Substitutions in a nanobody against an archaeal acylphosphatase-like protein

An isoleucine on a target helix lay at the centre of the site, surrounded by leucine and aromatic side chains of the starting nanobody. The target was an acylphosphatase-like domain-containing protein from Archaea. All structures and binding effects were model predictions, and experiments might show otherwise.

Target sequence: MRKAVKIQITGPIQPLFFKRFIKDKADKLNIRGFIREIPTATTDKKIEIFIEGDEPDVNAMAEICKIGPSQSNMRKIEEKTETFQNFRDFKILNN

Starting nanobody, numbered sequentially rather than by an antibody scheme: QVQLVESGGGLVQAGGSLRLSCAASGFISSTFTAGWYRQAPGKQRELVAAILSSGYTFYGDSVKGRFTISRGNAKNTVYLQMNSLSVEDTAVYYCARRDSSGSSDTTVGYFDYWGQGTQVTVSS

Modelled complex:
């Protein structure tokens, strides 16, 4: 079964390290989609992640996104089911 | 409430191996996600390994291929096998656990419970 999910994470995140971590894990799970940083007015960072693929792999990838590469105090995590978009790979996007 | 206790740390020469154990006690769930983190002096606590409730495992880049996370036969123990150790692996190692009833919103991170840590020191 196919699944698509959008995750938005707000907190004191190191964006470059976080994005590289997510890209690496998405590629290993054959997850398609993107990750990008959303500009904020605060010192907290906001990261948007879109993932799609087979449901078990998307479920695992969503947990990986919430675990992250380091112990961080994510202040807010939002997760929403989305319509499948048929991305061909997983990309780090510039705003 | 769950309590986690790490064991198996100590002093080891470079190239050697250690196996860390994390014993959970209290009201523990049969389904859980667990992880190992480490913190060297002056550094952030970083992910070493995680095992999801599904059984899927993943590792930090610095330890990939050398370390293996696993669960014991009972629901109360998680292991970290560390091979080919180098001085860069010297750190306090912490286990972490999230039981399956976790919330979708967190203010302190993904894991609910943390151990006190066990020191691993790798001499050259």

That isoleucine, Ile67, formed a hydrophobic patch with target Phe21, Leu29 and Ile64. In the loop that followed, target Gln71 met Tyr37, Arg45 and Trp114 of the binder's framework.

The first mutant combined F58R and Y110R. Binder Phe58 in CDR2 had rested on target Phe21, Ile64 and Ile67, while Tyr110 in CDR3 had lain against target Glu63, Lys66 and Ile67 and hydrogen-bonded to Glu63. Predicted affinity was far lower than for the starting design, and no reliable binding mode emerged. Charges probably suited the hydrophobic patch poorly, although the two effects could not be separated.

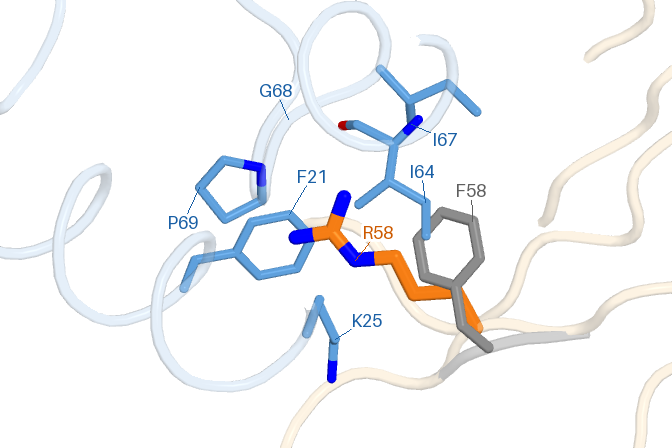
F58R laid onto the earlier pose near target Phe21, Ile64 and Ile67, with the old side chain gray, the new one orange and target residues blue. These views use one predicted model apiece and draw its polar contacts as dashes; only those that persist from model to model count as bonds in the text.

F111L replaced a CDR3 ring that contacted target Ile67. The substitution was predicted to destabilize the complex. Leu111 made no steady contact, though binder Thr33 gained a hydrogen bond to target Glu63. The smaller leucine probably covered Ile67 less fully.

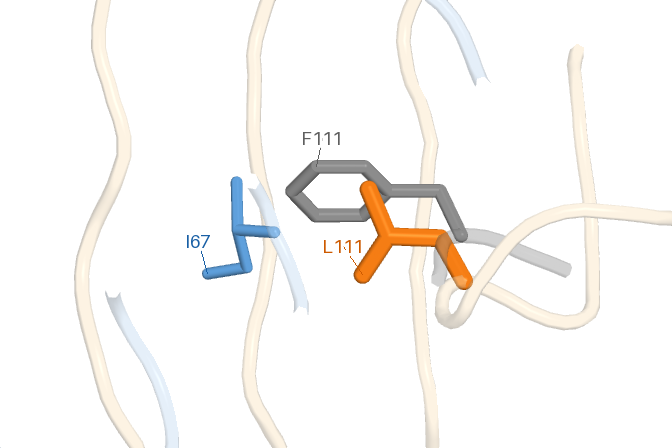
F111L beside target Ile67.

In CDR2, L52R changed a leucine that sat against target Ala60 and Glu63. The modelled interface deteriorated sharply, leaving the binder's placement uncertain. Although arginine could in principle pair with Glu63, it may have been too long and polar to fit against the helix.

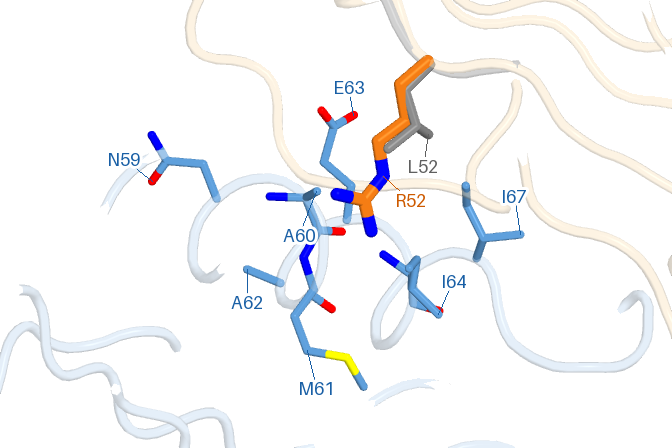
L52R laid onto the earlier pose near target Ala60, Glu63 and Ile64.

Y110K exchanged the binder tyrosine spanning target Glu63, Lys66 and Ile67 for lysine. It was expected to hurt binding greatly, and no well-defined complex resulted. Losing the ring's broad surface and bringing a positive charge near Lys66 were both plausible causes.

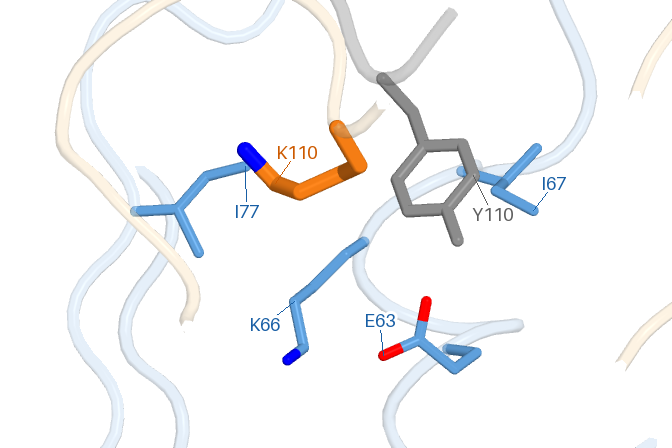
Y110K with target Glu63, Lys66, Ile67 and Ile77.

Y56Q and F111M together altered the CDR2 tyrosine lying on target Leu29 and Ile64 and the CDR3 phenylalanine on target Ile67. Predicted affinity fell far below that of the starting design, which remained the best so far. The mutant could not be placed reliably, perhaps because flexible side chains had replaced two rigid rings over the patch.

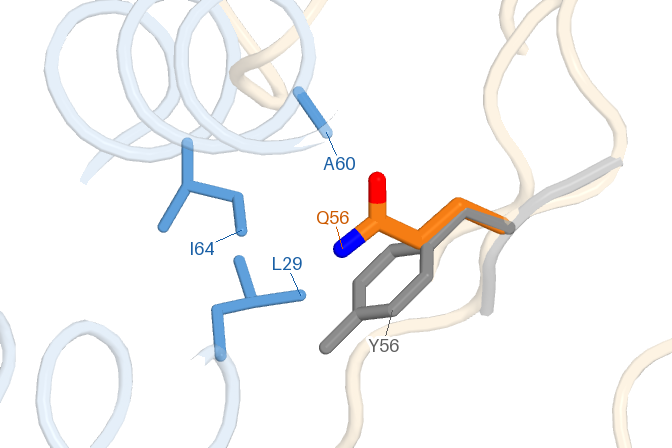
Y56Q laid onto the earlier pose near target Leu29, Ala60 and Ile64.

D105P and G109S changed CDR3, where Asp105 had grazed target Ile77 and Gly109 had grazed target Ser72 and Met74. The pair was predicted to stabilize the complex and was carried forward. Neither new residue made a steady contact, but binder Phe58 now reached target Lys25, binder Val108 met target Met74, and binder Thr33 hydrogen-bonded to target Glu63. Either substitution might have restricted the loop to a more suitable shape.

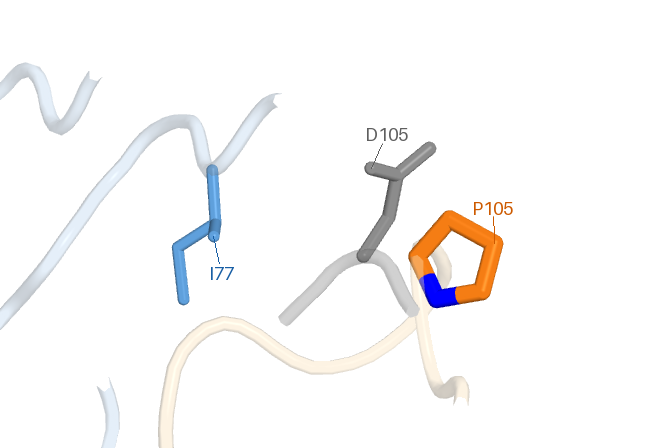
D105P near target Ile77.

On this new background, I28T altered a CDR1 residue with no lasting target contact. Predicted affinity was essentially unchanged, and the substitution was not kept. Thr28 also stayed clear of the target, which probably explained the tolerance, although binder Val108 lost its packing against target Met74.

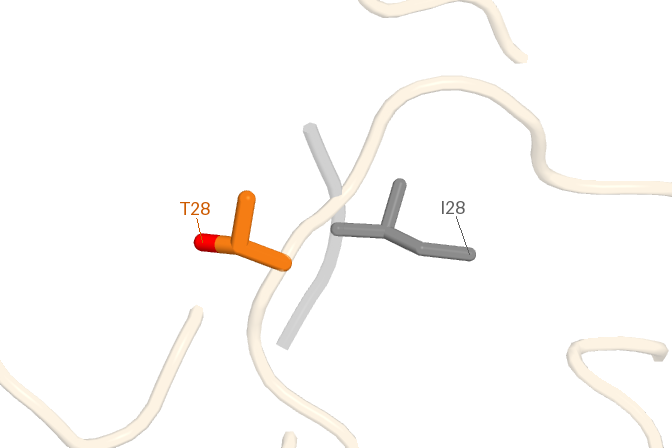
I28T, with no target residue close enough to be drawn.

I28T was next paired with the reversion S109G, at two binder positions without steady target contacts. The modelled interface was about as good as in the best design so far, and neither change was retained. Gly109 brushed target Ser72 and Met74, while the Val108 packing and the salt bridge from binder Asp61 to target Lys25 disappeared. Since I28T alone had been neutral, this suggested that Pro105 accounted for most of the earlier gain.

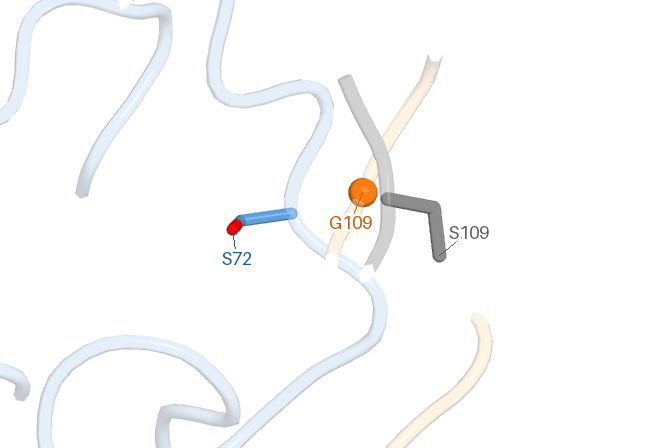
S109G near target Ser72.

Y56K and Y110L replaced two binder tyrosines, the first on target Leu29 and Ile64, the second on target Glu63, Lys66 and Ile67. The combination was predicted to destabilize the complex severely and gave no dependable binding mode. A charge beside hydrophobic residues, the loss of Tyr110's ring and hydroxyl, or both could have been responsible.

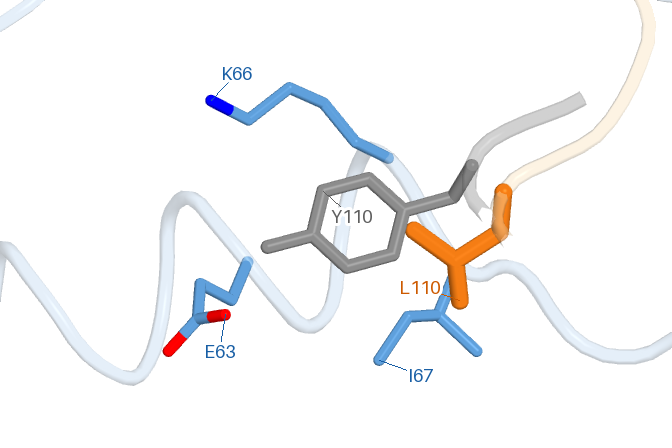
Y110L laid onto the earlier pose near target Glu63, Lys66 and Ile67.

Y56F removed the hydroxyl from the binder tyrosine on target Leu29 and Ile64, and the accompanying F111L shrank the side chain on target Ile67. Predicted affinity was lower. Phe56 kept only Leu29, while Leu111 did reach Ile67 this time. Binder Leu47 lost its contact with Ile67, and binder Asp61 lost its salt bridge. Because F111L had already been unfavorable alone, the effect of Y56F remained unclear.

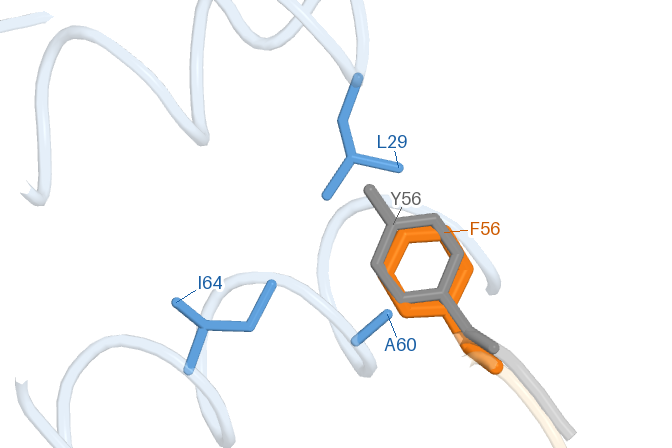
Y56F with target Leu29, Ala60 and Ile64.

A50F enlarged a CDR2 alanine that only skimmed target Ile67, while Y110R replaced the tyrosine on target Glu63, Lys66 and Ile67. Together they were expected to hurt binding badly, and the binder found no convincing position. The result matched the other mutants with a charge at position 110, so any crowding by Phe50 was conjecture.

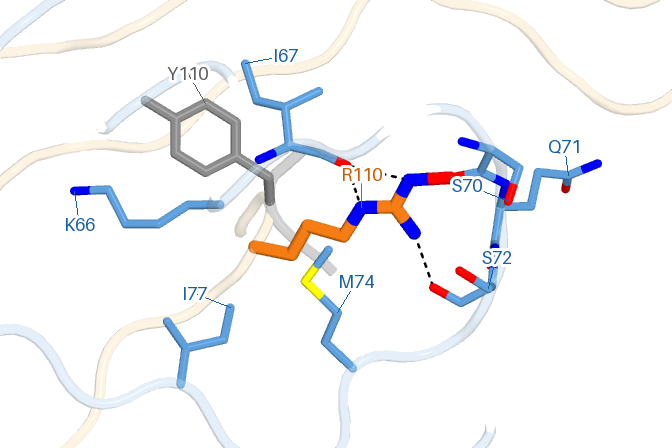
Y110R with target Lys66, Ile67, Ser72 and Met74.

F32Y added a hydroxyl to a CDR1 phenylalanine that had no steady contact with the target. Predicted affinity was higher, and this mutant became the best design so far. Tyr32 did not engage the target either, and the contacts of binder Thr33 with target Glu63 and binder Val108 with target Met74 were lost. The contacts did not explain the gain.

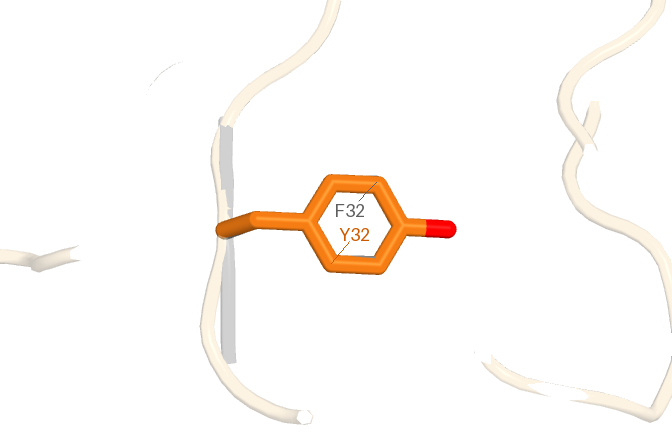
F32Y, with no target residue near enough to be shown.

P105L and T106Y placed larger side chains at two CDR3 positions that lightly touched target Ile77. The modelled interface deteriorated greatly. Leu105 packed against target Glu78 and Tyr106 formed a backbone hydrogen bond with Ile77, but binder Arg45 lost its hydrogen bonds to target Gln71. The new loop contacts may have come at the expense of the framework's hold on the target.

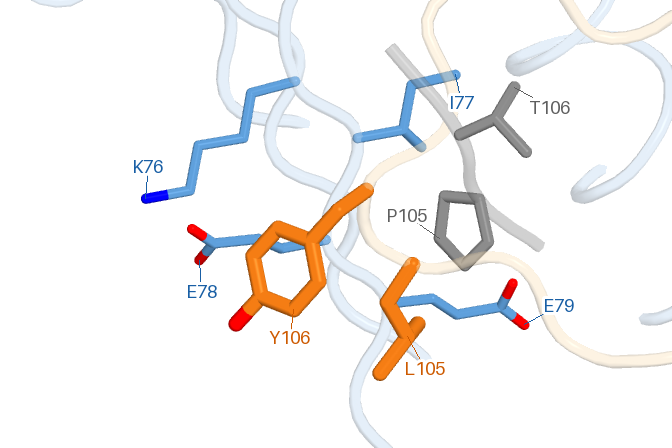
T106Y and P105L with target Lys76, Ile77, Glu78 and Glu79.

Y110F deleted the hydroxyl of the binder tyrosine that hydrogen-bonded to target Glu63 and also covered Lys66 and Ile67. It was predicted to destabilize the complex. Phe110 still lay against Lys66 and Ile67 but no longer contacted Glu63. The penalty was milder than with lysine, suggesting that ring and hydroxyl each contributed.

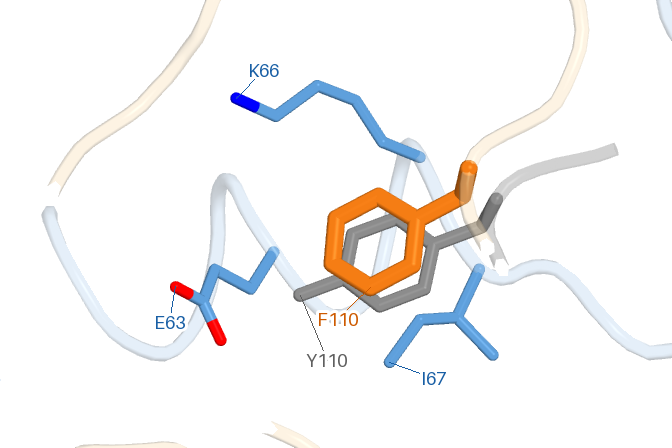
Y110F with target Glu63, Lys66 and Ile67.

V108G removed the side chain of a CDR3 valine that by now had only marginal contact with target Met74. The modelled interface improved, and the substitution was kept. Gly108 formed a backbone-to-backbone hydrogen bond with Met74, binder Ser109 bonded to the backbone of target Ser72, and binder Lys64 no longer sat near the like charge of target Lys28. Small, flexible glycine probably let the two backbones approach more closely.

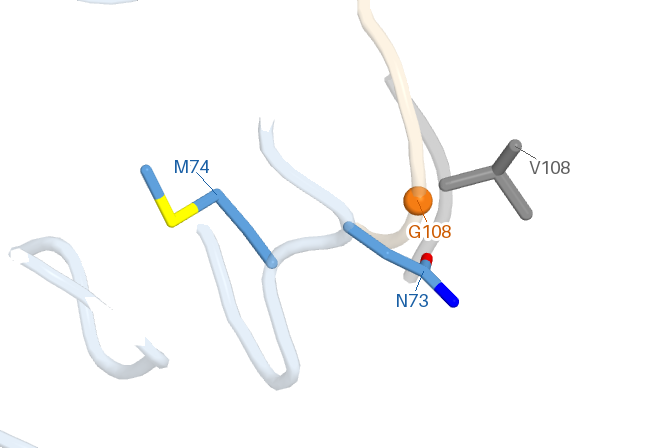
V108G beside target Asn73 and Met74.

Y56R and G108L changed the binder tyrosine on target Leu29 and Ile64 and the glycine bonded to target Met74. Predicted affinity was far lower, with no trustworthy arrangement of the two chains. Arginine may have suited the hydrophobic patch poorly, and leucine may have obstructed the backbone pairing, but neither was tested alone.

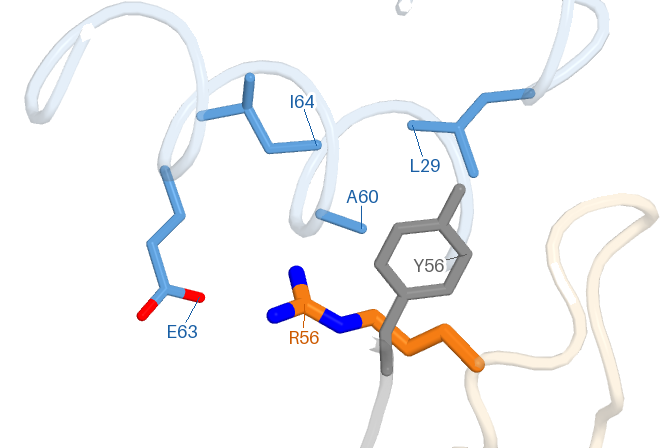
Y56R with target Leu29, Ala60, Glu63 and Ile64.

S54N lengthened a CDR2 serine that made no consistent target contact. The change was predicted to destabilize the complex strongly. Asn54 brushed target Pro56 and Ala60, and binder Thr33 regained its bond to target Glu63. However, binder Gln44, Asp61 and Ser109 lost their respective interactions with target Ser70, Lys25 and Ser72. These scattered losses hinted at a shift of the whole binder, since the light local contacts did not explain so large an effect.

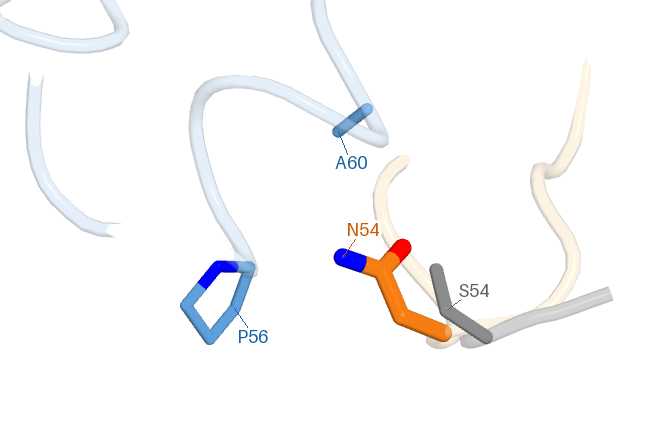
S54N near target Pro56 and Ala60.

The best design overall carried F32Y, D105P, V108G and G109S. Its predicted affinity was far higher than that of the starting nanobody, and its interface was modelled with confidence.

Final sequence: QVQLVESGGGLVQAGGSLRLSCAASGFISSTYTAGWYRQAPGKQRELVAAILSSGYTFYGDSVKGRFTISRGNAKNTVYLQMNSLSVEDTAVYYCARRDSSGSSPTTGSYFDYWGQGTQVTVSS

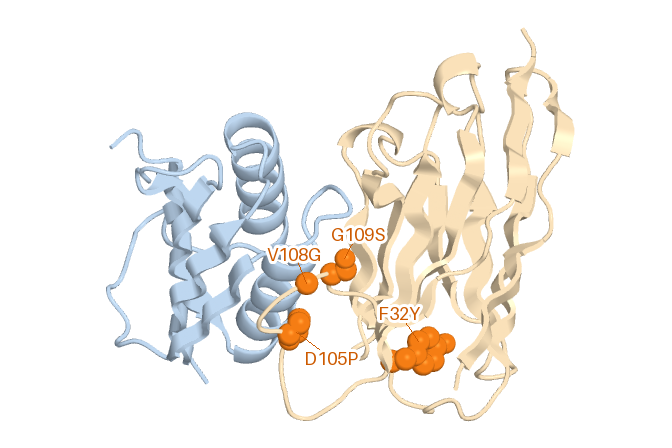
The whole final complex, with the target pale blue, the binder pale orange and the side chains that differ from the start as orange spheres.

Taken together, the predictions favored a binder that covered the target's helical patch around Ile67 with leucines at positions 47 and 52 and aromatic rings at 56, 58, 110 and 111. Single substitutions supported Leu52, Phe111 and especially Tyr110, which combined packing with a hydrogen bond to target Glu63. The evidence for Tyr56 and Phe58 came from double mutants, and that for Leu47 from its contacts alone. The favored designs also retained framework Tyr37, Arg45 and Trp114 around target Gln71, and the salt bridge from binder Asp61 to target Lys25.

Along target residues 72 to 77, the predictions favored backbone hydrogen bonding over bulk. In the final model, binder Thr106, Gly108 and Ser109 bonded to the backbone of target Ile77, Met74 and Ser72, respectively, with Pro105 possibly shaping the loop. They disfavored positive charges in place of the binder's hydrophobic contacts, the loss of its interface rings, the bulkier pair at positions 105 and 106, and asparagine at position 54.